Client: The target is limonene-1,2-epoxide hydrolase from Mycobacteriales, with this sequence: MTSKIEQPRWASKDSAAGAASTPDEKIVLEFMDALTSNDAAKLIEYFAEDTMYQNMPLPPAYGRDAVEQTLAGLFTVMSIDAVETFHIGSSNGLVYTERVDVLRALPTGKSYNLSILGVFQLTEGKITGWRDYFDLREFEEAVDLPLRG

My starting minibinder is: MSEEAIRLLAGFLIRAVAVVYRVAKSRGERDRRLAAIFENLEKALARARRDPETERLFFRFAREEYRRQRR

Backbone model:
Amino acid sequence: MTSKIEQPRWASKDSAAGAASTPDEKIVLEFMDALTSNDAAKLIEYFAEDTMYQNMPLPPAYGRDAVEQTLAGLFTVMSIDAVETFHIGSSNGLVYTERVDVLRALPTGKSYNLSILGVFQLTEGKITGWRDYFDLREFEEAVDLPLRG
Amino acid sequence: MSEEAIRLLAGFLIRAVAVVYRVAKSRGERDRRLAAIFENLEKALARARRDPETERLFFRFAREEYRRQRR
Repeated sequence: MTSKIEQPRWASKDSAAGAASTPDEKIVLEFMDALTSNDAAKLIEYFAEDTMYQNMPLPPAYGRDAVEQTLAGLFTVMSIDAVETFHIGSSNGLVYTERVDVLRALPTGKSYNLSILGVFQLTEGKITGWRDYFDLREFEEAVDLPLRG
Repeated sequence: MSEEAIRLLAGFLIRAVAVVYRVAKSRGERDRRLAAIFENLEKALARARRDPETERLFFRFAREEYRRQRR
């Protein structure tokens, strides 16, 4: 069951704060929508060959193949059921998102609305870097799924 | 893909399976949750077969984690 994500009190009242203002921002929002496919083969099409992905509490993956394998591995144990981006903006060639991902642990069926600050770098419309900052321990405890042994 | 990242992903799987056995309330529930996890693992391993060393390391680290938990 997917919960409706309630707007937090700190979210901007300006409706444009979550809307794309640049082509790279538009691509990032499209990628955010694609996350709920839970399909690493589809997601990797957004990435360049020379790229990286890191959930910052965990080790990085460098190169398109490693990124795809990391995404596929995460999807063996969890599902992304919804993504809501509250703020998006750009500075110095980087795109930033402040968002919530609704994550469901497959072993327990428990879900958690995980607050994430994301950083994206794109070159010629492809992701060359994606880093997500969040509290891993909060997620692990909420859904009873240890990710960092 | 780094050896440490492969070890981490193998650990995810073994720990997830252990959690299923701890929390499932019936054999039917356990079998459904494991089936979903293993179906996704099959997809992940099919992709990793383009890199045989990654697949070998993944299974090696999964076996090591399983043995460690049994001690």

Consultant: All the structures and binding outcomes here are computer predictions rather than measurements.

Client: The first design is R15Q, in the binder's first helix. R15 lies against the target's P146 and hydrogen-bonds to the backbone of P146 and L147. What happens?

Consultant: That gives a predicted loss of affinity. Glutamine still meets P146, but the hydrogen bonds disappear, probably because it is too short to reach the backbone as arginine does.

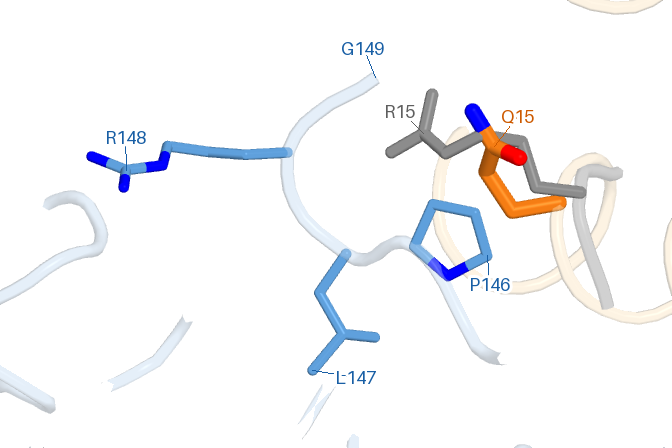
R15Q beside target residues P146 to G149, with the old side chain gray, the new one orange and the target's residues blue. Here and below, any dashes link polar atoms that lie close in one sampled model; the text goes by what most predictions agree on, which may be fewer bonds.

Client: What about R15H, replacing that same hydrogen-bonding arginine with a ring?

Consultant: It is expected to reduce affinity, so the starting design remains the baseline. No reliable binding arrangement emerges, though histidine plausibly lacks the reach too.

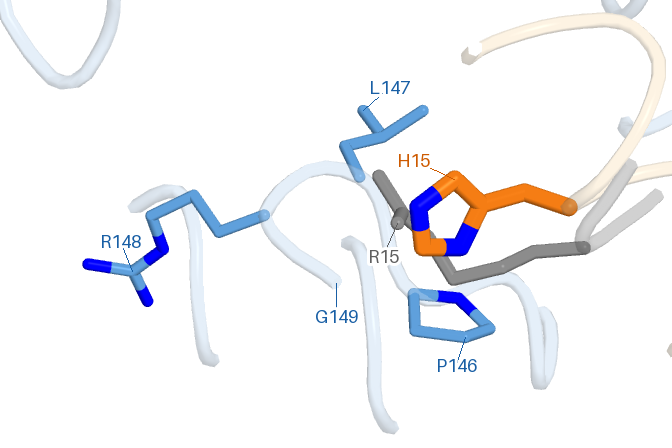
R15H with target residues P146, L147, R148 and G149.

Client: Next is D51T, in a binder loop. D51 has no consistent contact with the target.

Consultant: This is a predicted gain, and D51T enters the baseline. Threonine makes no consistent contact either, and the binder's L9 loses its contact with target G73. The contacts don't explain the improvement.

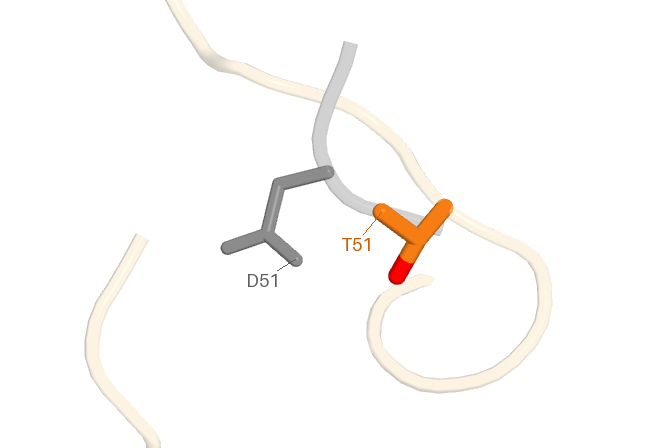
D51T, with the old binder laid onto the new pose and no target residue close enough to draw.

Client: In the binder's second helix, I37 rests against the target's P107. How does I37V fare?

Consultant: The predicted loss is large. Valine only grazes target T76 and P107, while the binder's R15, A16 and R33 each give up some contact. Removing a single methyl group may loosen the fit well beyond this position.

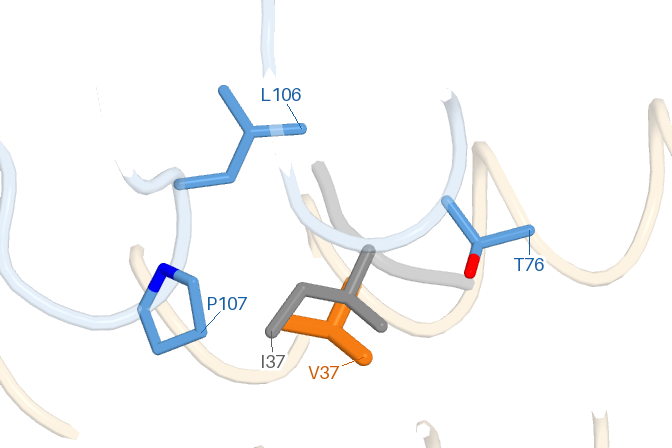
I37V with target residues T76, L106 and P107.

Client: And R33M? R33 lies along target P107 and T108 and hydrogen-bonds to the T108 backbone.

Consultant: Expect a sharp reduction in affinity. Methionine just brushes P107, and the binder's V23 loses T108. It offers a long nonpolar side chain but no hydrogen-bond donor, which suggests that arginine's tip secures this target loop.

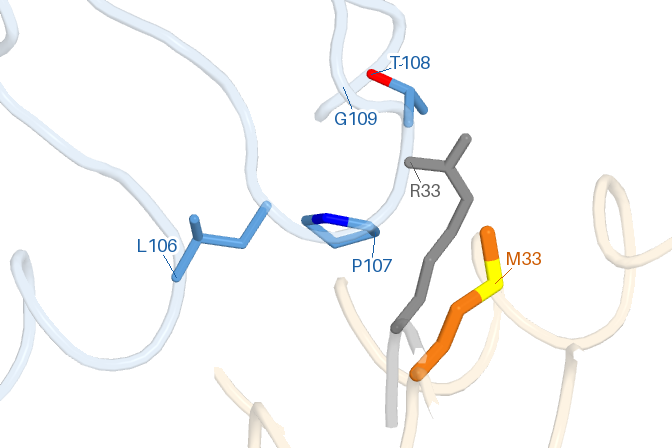
R33M beside the target loop from L106 to G109.

Client: A16, in the first helix, sits against target V77 and P107. What does A16F do?

Consultant: It brings a large predicted loss, with no dependable placement of the binder. The likely reason is crowding: a gap that suits a methyl group may have no room for a phenyl ring.

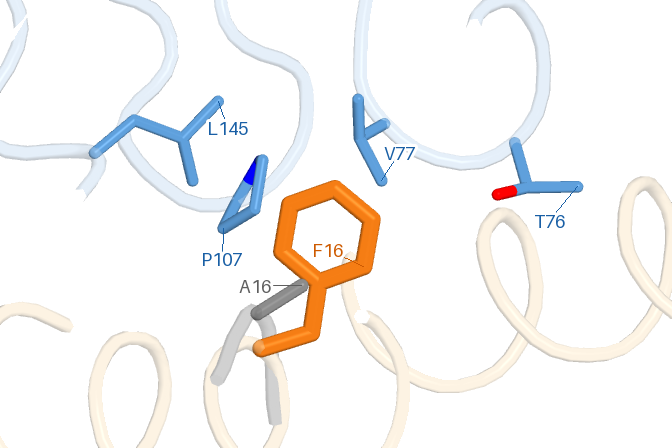
A16F with target residues T76, V77, P107 and L145.

Client: Now R15M. In this baseline, R15 touches target P146 and G149 and bonds to the backbone of P146 and L147.

Consultant: Affinity is expected to fall steeply, and the bound arrangement is uncertain. Taken with glutamine and histidine, this suggests the position needs both length and hydrogen-bond donors, which arginine combines.

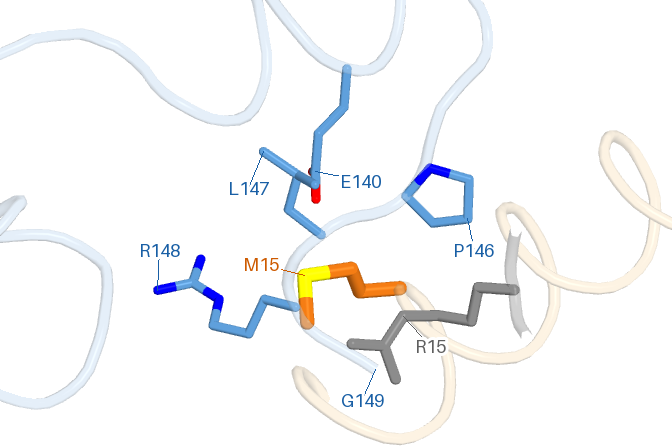
R15M laid onto the earlier design's pose, with target residues E140 and P146 to G149.

Client: How about L41G? L41, in the second helix, leans on the target's T76.

Consultant: A large loss is predicted. Glycine hardly reaches T76. It removes the nonpolar side chain and also tends to destabilize helices, so either effect could contribute.

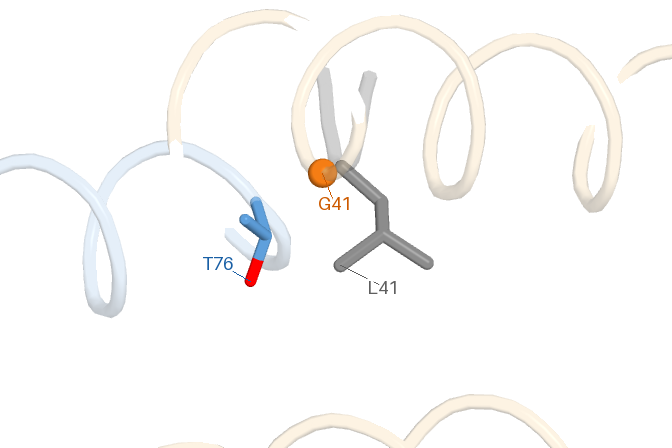
L41G with target residue T76.

Client: L8, in the first helix, makes only a glancing contact with target T70. What about L8F?

Consultant: That is expected to enhance affinity greatly, and it joins D51T in the baseline. Phenylalanine nestles against target L58, P59 and L74, apparently filling a hydrophobic patch that leucine leaves open. The binder's M1, E4 and L9 pick up contacts with target A66, P59 and G73, respectively, although its F12, I37 and N40 shed some.

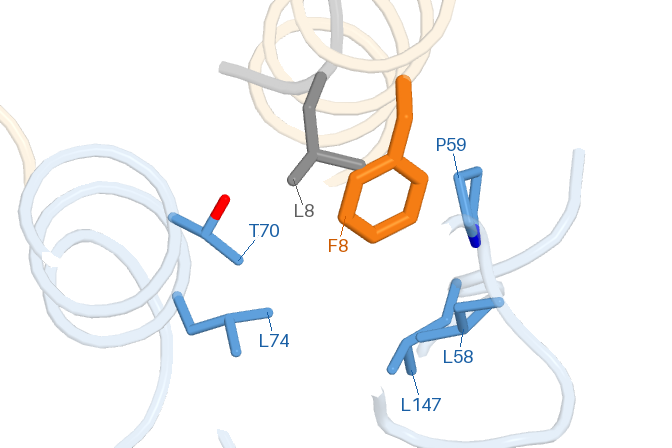
L8F with target residues L58, P59, T70, L74 and L147.

Client: With F8 in place, the binder's I37 contacts target V77. How does I37V do here?

Consultant: It is a large predicted loss. Valine only skims target T76 and P107, and the binder's M1 and F12 lose target A66 and M78. The shorter side chain seems unable to fill the space.

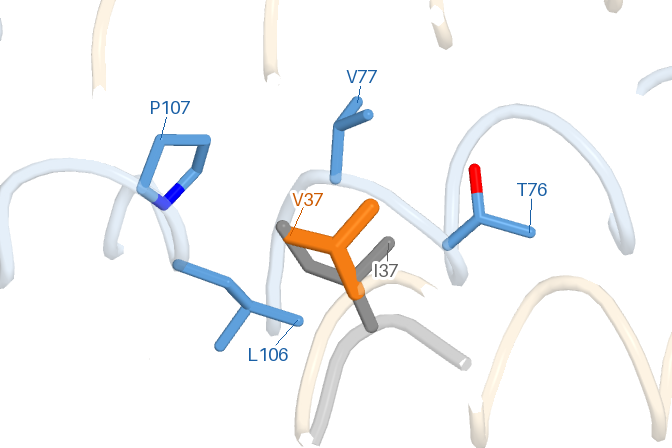
I37V with target residues T76, V77, L106 and P107.

Client: Next comes A36E, in the second helix, where A36 has no lasting contact with the target.

Consultant: This is expected to reduce affinity substantially. Glutamate reaches target L106 and the binder's I37 regains P107, but its M1, F8 and F12 lose target A66, L74 and M78. A charge beside a hydrophobic residue may be a poor match that shifts the binder.

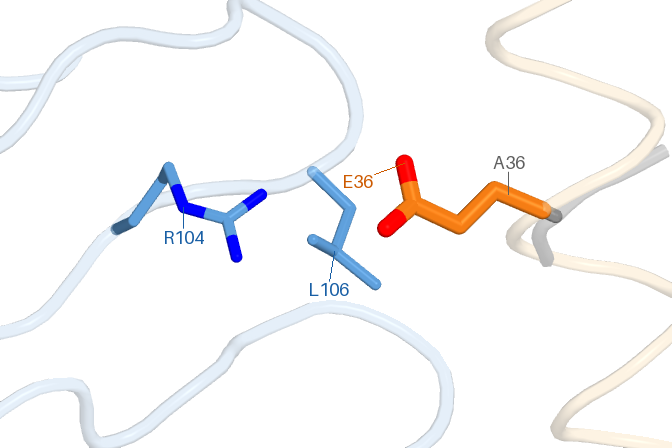
A36E with target residues R104 and L106.

Client: Farther along that helix, A44 touches the target's A72. What is the outlook for A44L?

Consultant: A heavy predicted loss. Leucine still touches A72, while the binder's M1, F8 and F12 lose target A66, P59 and M78. Extra bulk where the helices meet probably pushes the binder out of position.

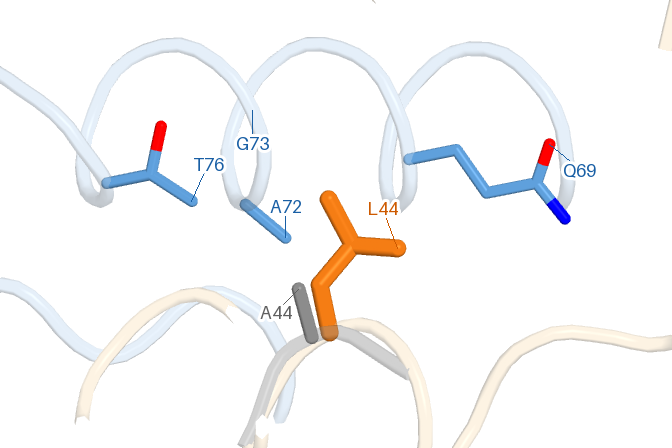
A44L with target residues Q69, A72, G73 and T76.

Client: What if I37, still against target V77, is edited to tryptophan, I37W?

Consultant: The predicted loss is again large, and no trustworthy arrangement emerges. With both valine and tryptophan faring badly, the space seems closely matched to isoleucine.

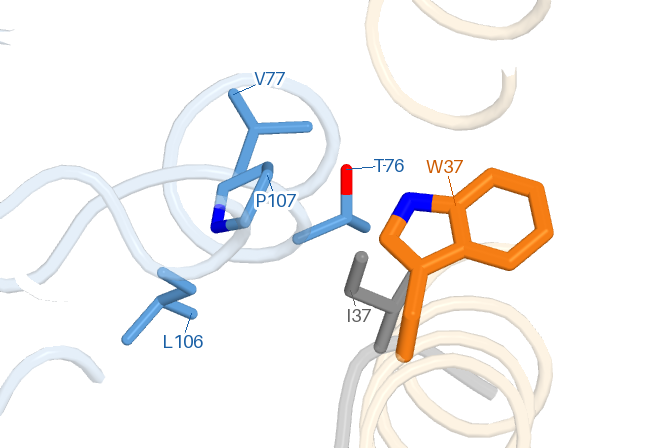
I37W with target residues T76, V77, L106 and P107.

Client: F12, in the first helix, contacts target L74, V77, M78, L145 and L147. How does F12L compare?

Consultant: It is expected to enhance affinity, so the baseline becomes L8F/F12L/D51T. Leucine keeps only V77 and L147, and the binder's I37 loses V77. Those contacts don't account for the gain. A smaller hydrophobic side chain may simply sit more comfortably next to the binder's F8.

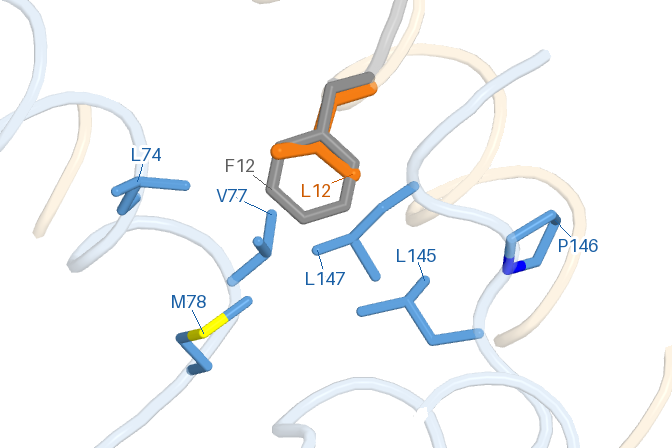
F12L with target residues L74, V77, M78, L145, P146 and L147.

Client: Then N40D, in the second helix. N40 touches target T76 and hydrogen-bonds to the backbone of F75.

Consultant: Here the prediction is a large loss. Aspartate keeps T76 but not the hydrogen bond. The binder's L41 and A44 lose target T76 and A72, though its L9 gains T70. Asparagine can donate a hydrogen bond to a backbone carbonyl, whereas charged aspartate cannot and would probably be repelled.

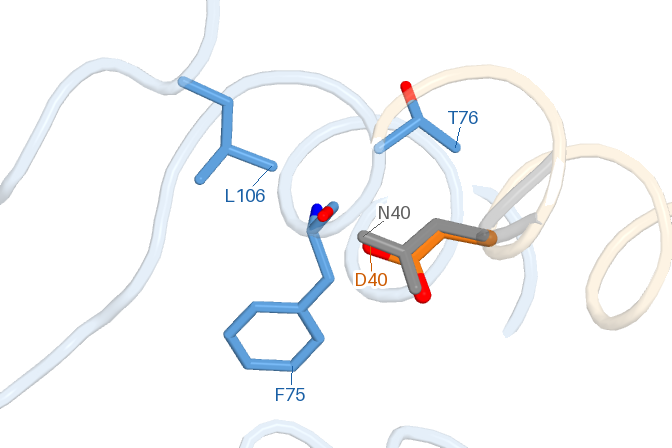
N40D with target residues F75, T76 and L106.

Client: V19, in the first helix, rests on the target's P107. What does V19R do?

Consultant: Predicted affinity is essentially unchanged, and the baseline keeps valine. Arginine lies against target D144, forming a salt bridge and a hydrogen bond to its backbone, while the binder's A16 picks up P107. The new bonds may only offset the loss of valine's contact and the cost of pulling charges out of water.

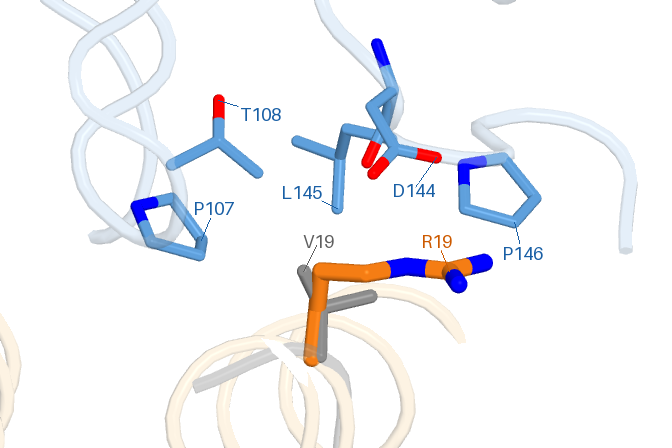
V19R with target residues P107, T108, D144, L145 and P146.

Client: In the current baseline, I37 only lightly touches target T76, L106 and P107. What about I37V now?

Consultant: It is expected to reduce affinity sharply. Valine brushes the same residues, yet the binder's M1 loses target A66 and its R33 loses a hydrogen bond to the P107 backbone. Direct contacts don't explain this, so isoleucine may also act by supporting neighboring binder residues.

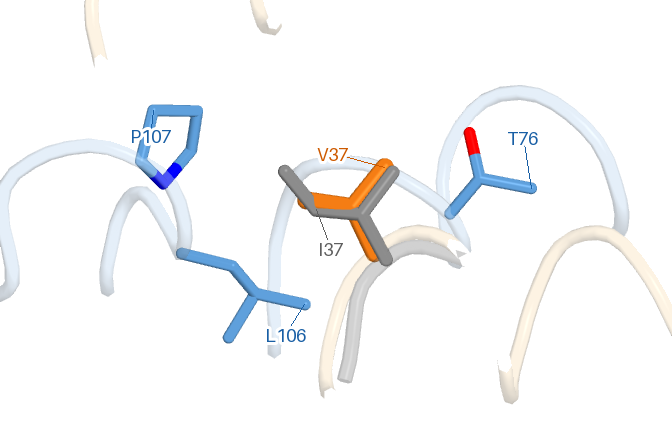
I37V with target residues T76, L106 and P107.

Client: Which design is best overall?

Consultant: L8F/F12L/D51T, with a large predicted gain over the start and a confidently modelled interface. Its sequence is: MSEEAIRFLAGLLIRAVAVVYRVAKSRGERDRRLAAIFENLEKALARARRTPETERLFFRFAREEYRRQRR

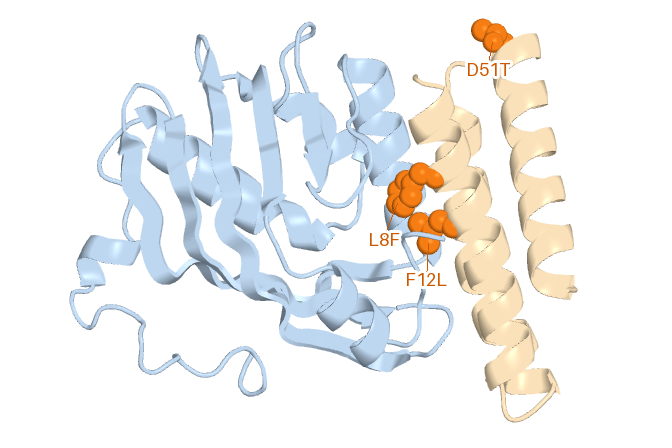
The final complex, with the target pale blue, the binder pale orange and the side chains that differ from the start as orange spheres.

Client: So what does this target want from a binder?

Consultant: The predictions favor snug hydrophobic contacts supported by hydrogen bonds to the target's backbone. At binder position 8, they favor an aromatic ring against target L58, P59 and L74. With that ring present, position 12 does better with leucine than phenylalanine against target V77 and L147. Isoleucine suits position 37, and leucine suits 41, beside target T76.

The favored hydrogen-bond donors are the binder's R15 for target P146 and L147, R33 for P107 and T108, and N40 for F75. Binder positions 16 and 44 appear to need small side chains, while 19 accepts valine or arginine. Threonine is preferred over aspartate at 51, for unclear reasons.

The predictions argue against replacing those donors, adding bulk at 16 or 44, resizing 37, putting glycine at 41, or introducing acidic residues at 36 or 40. An extra contact is not enough by itself, and a residue that hardly touches the target can still matter greatly to predicted affinity.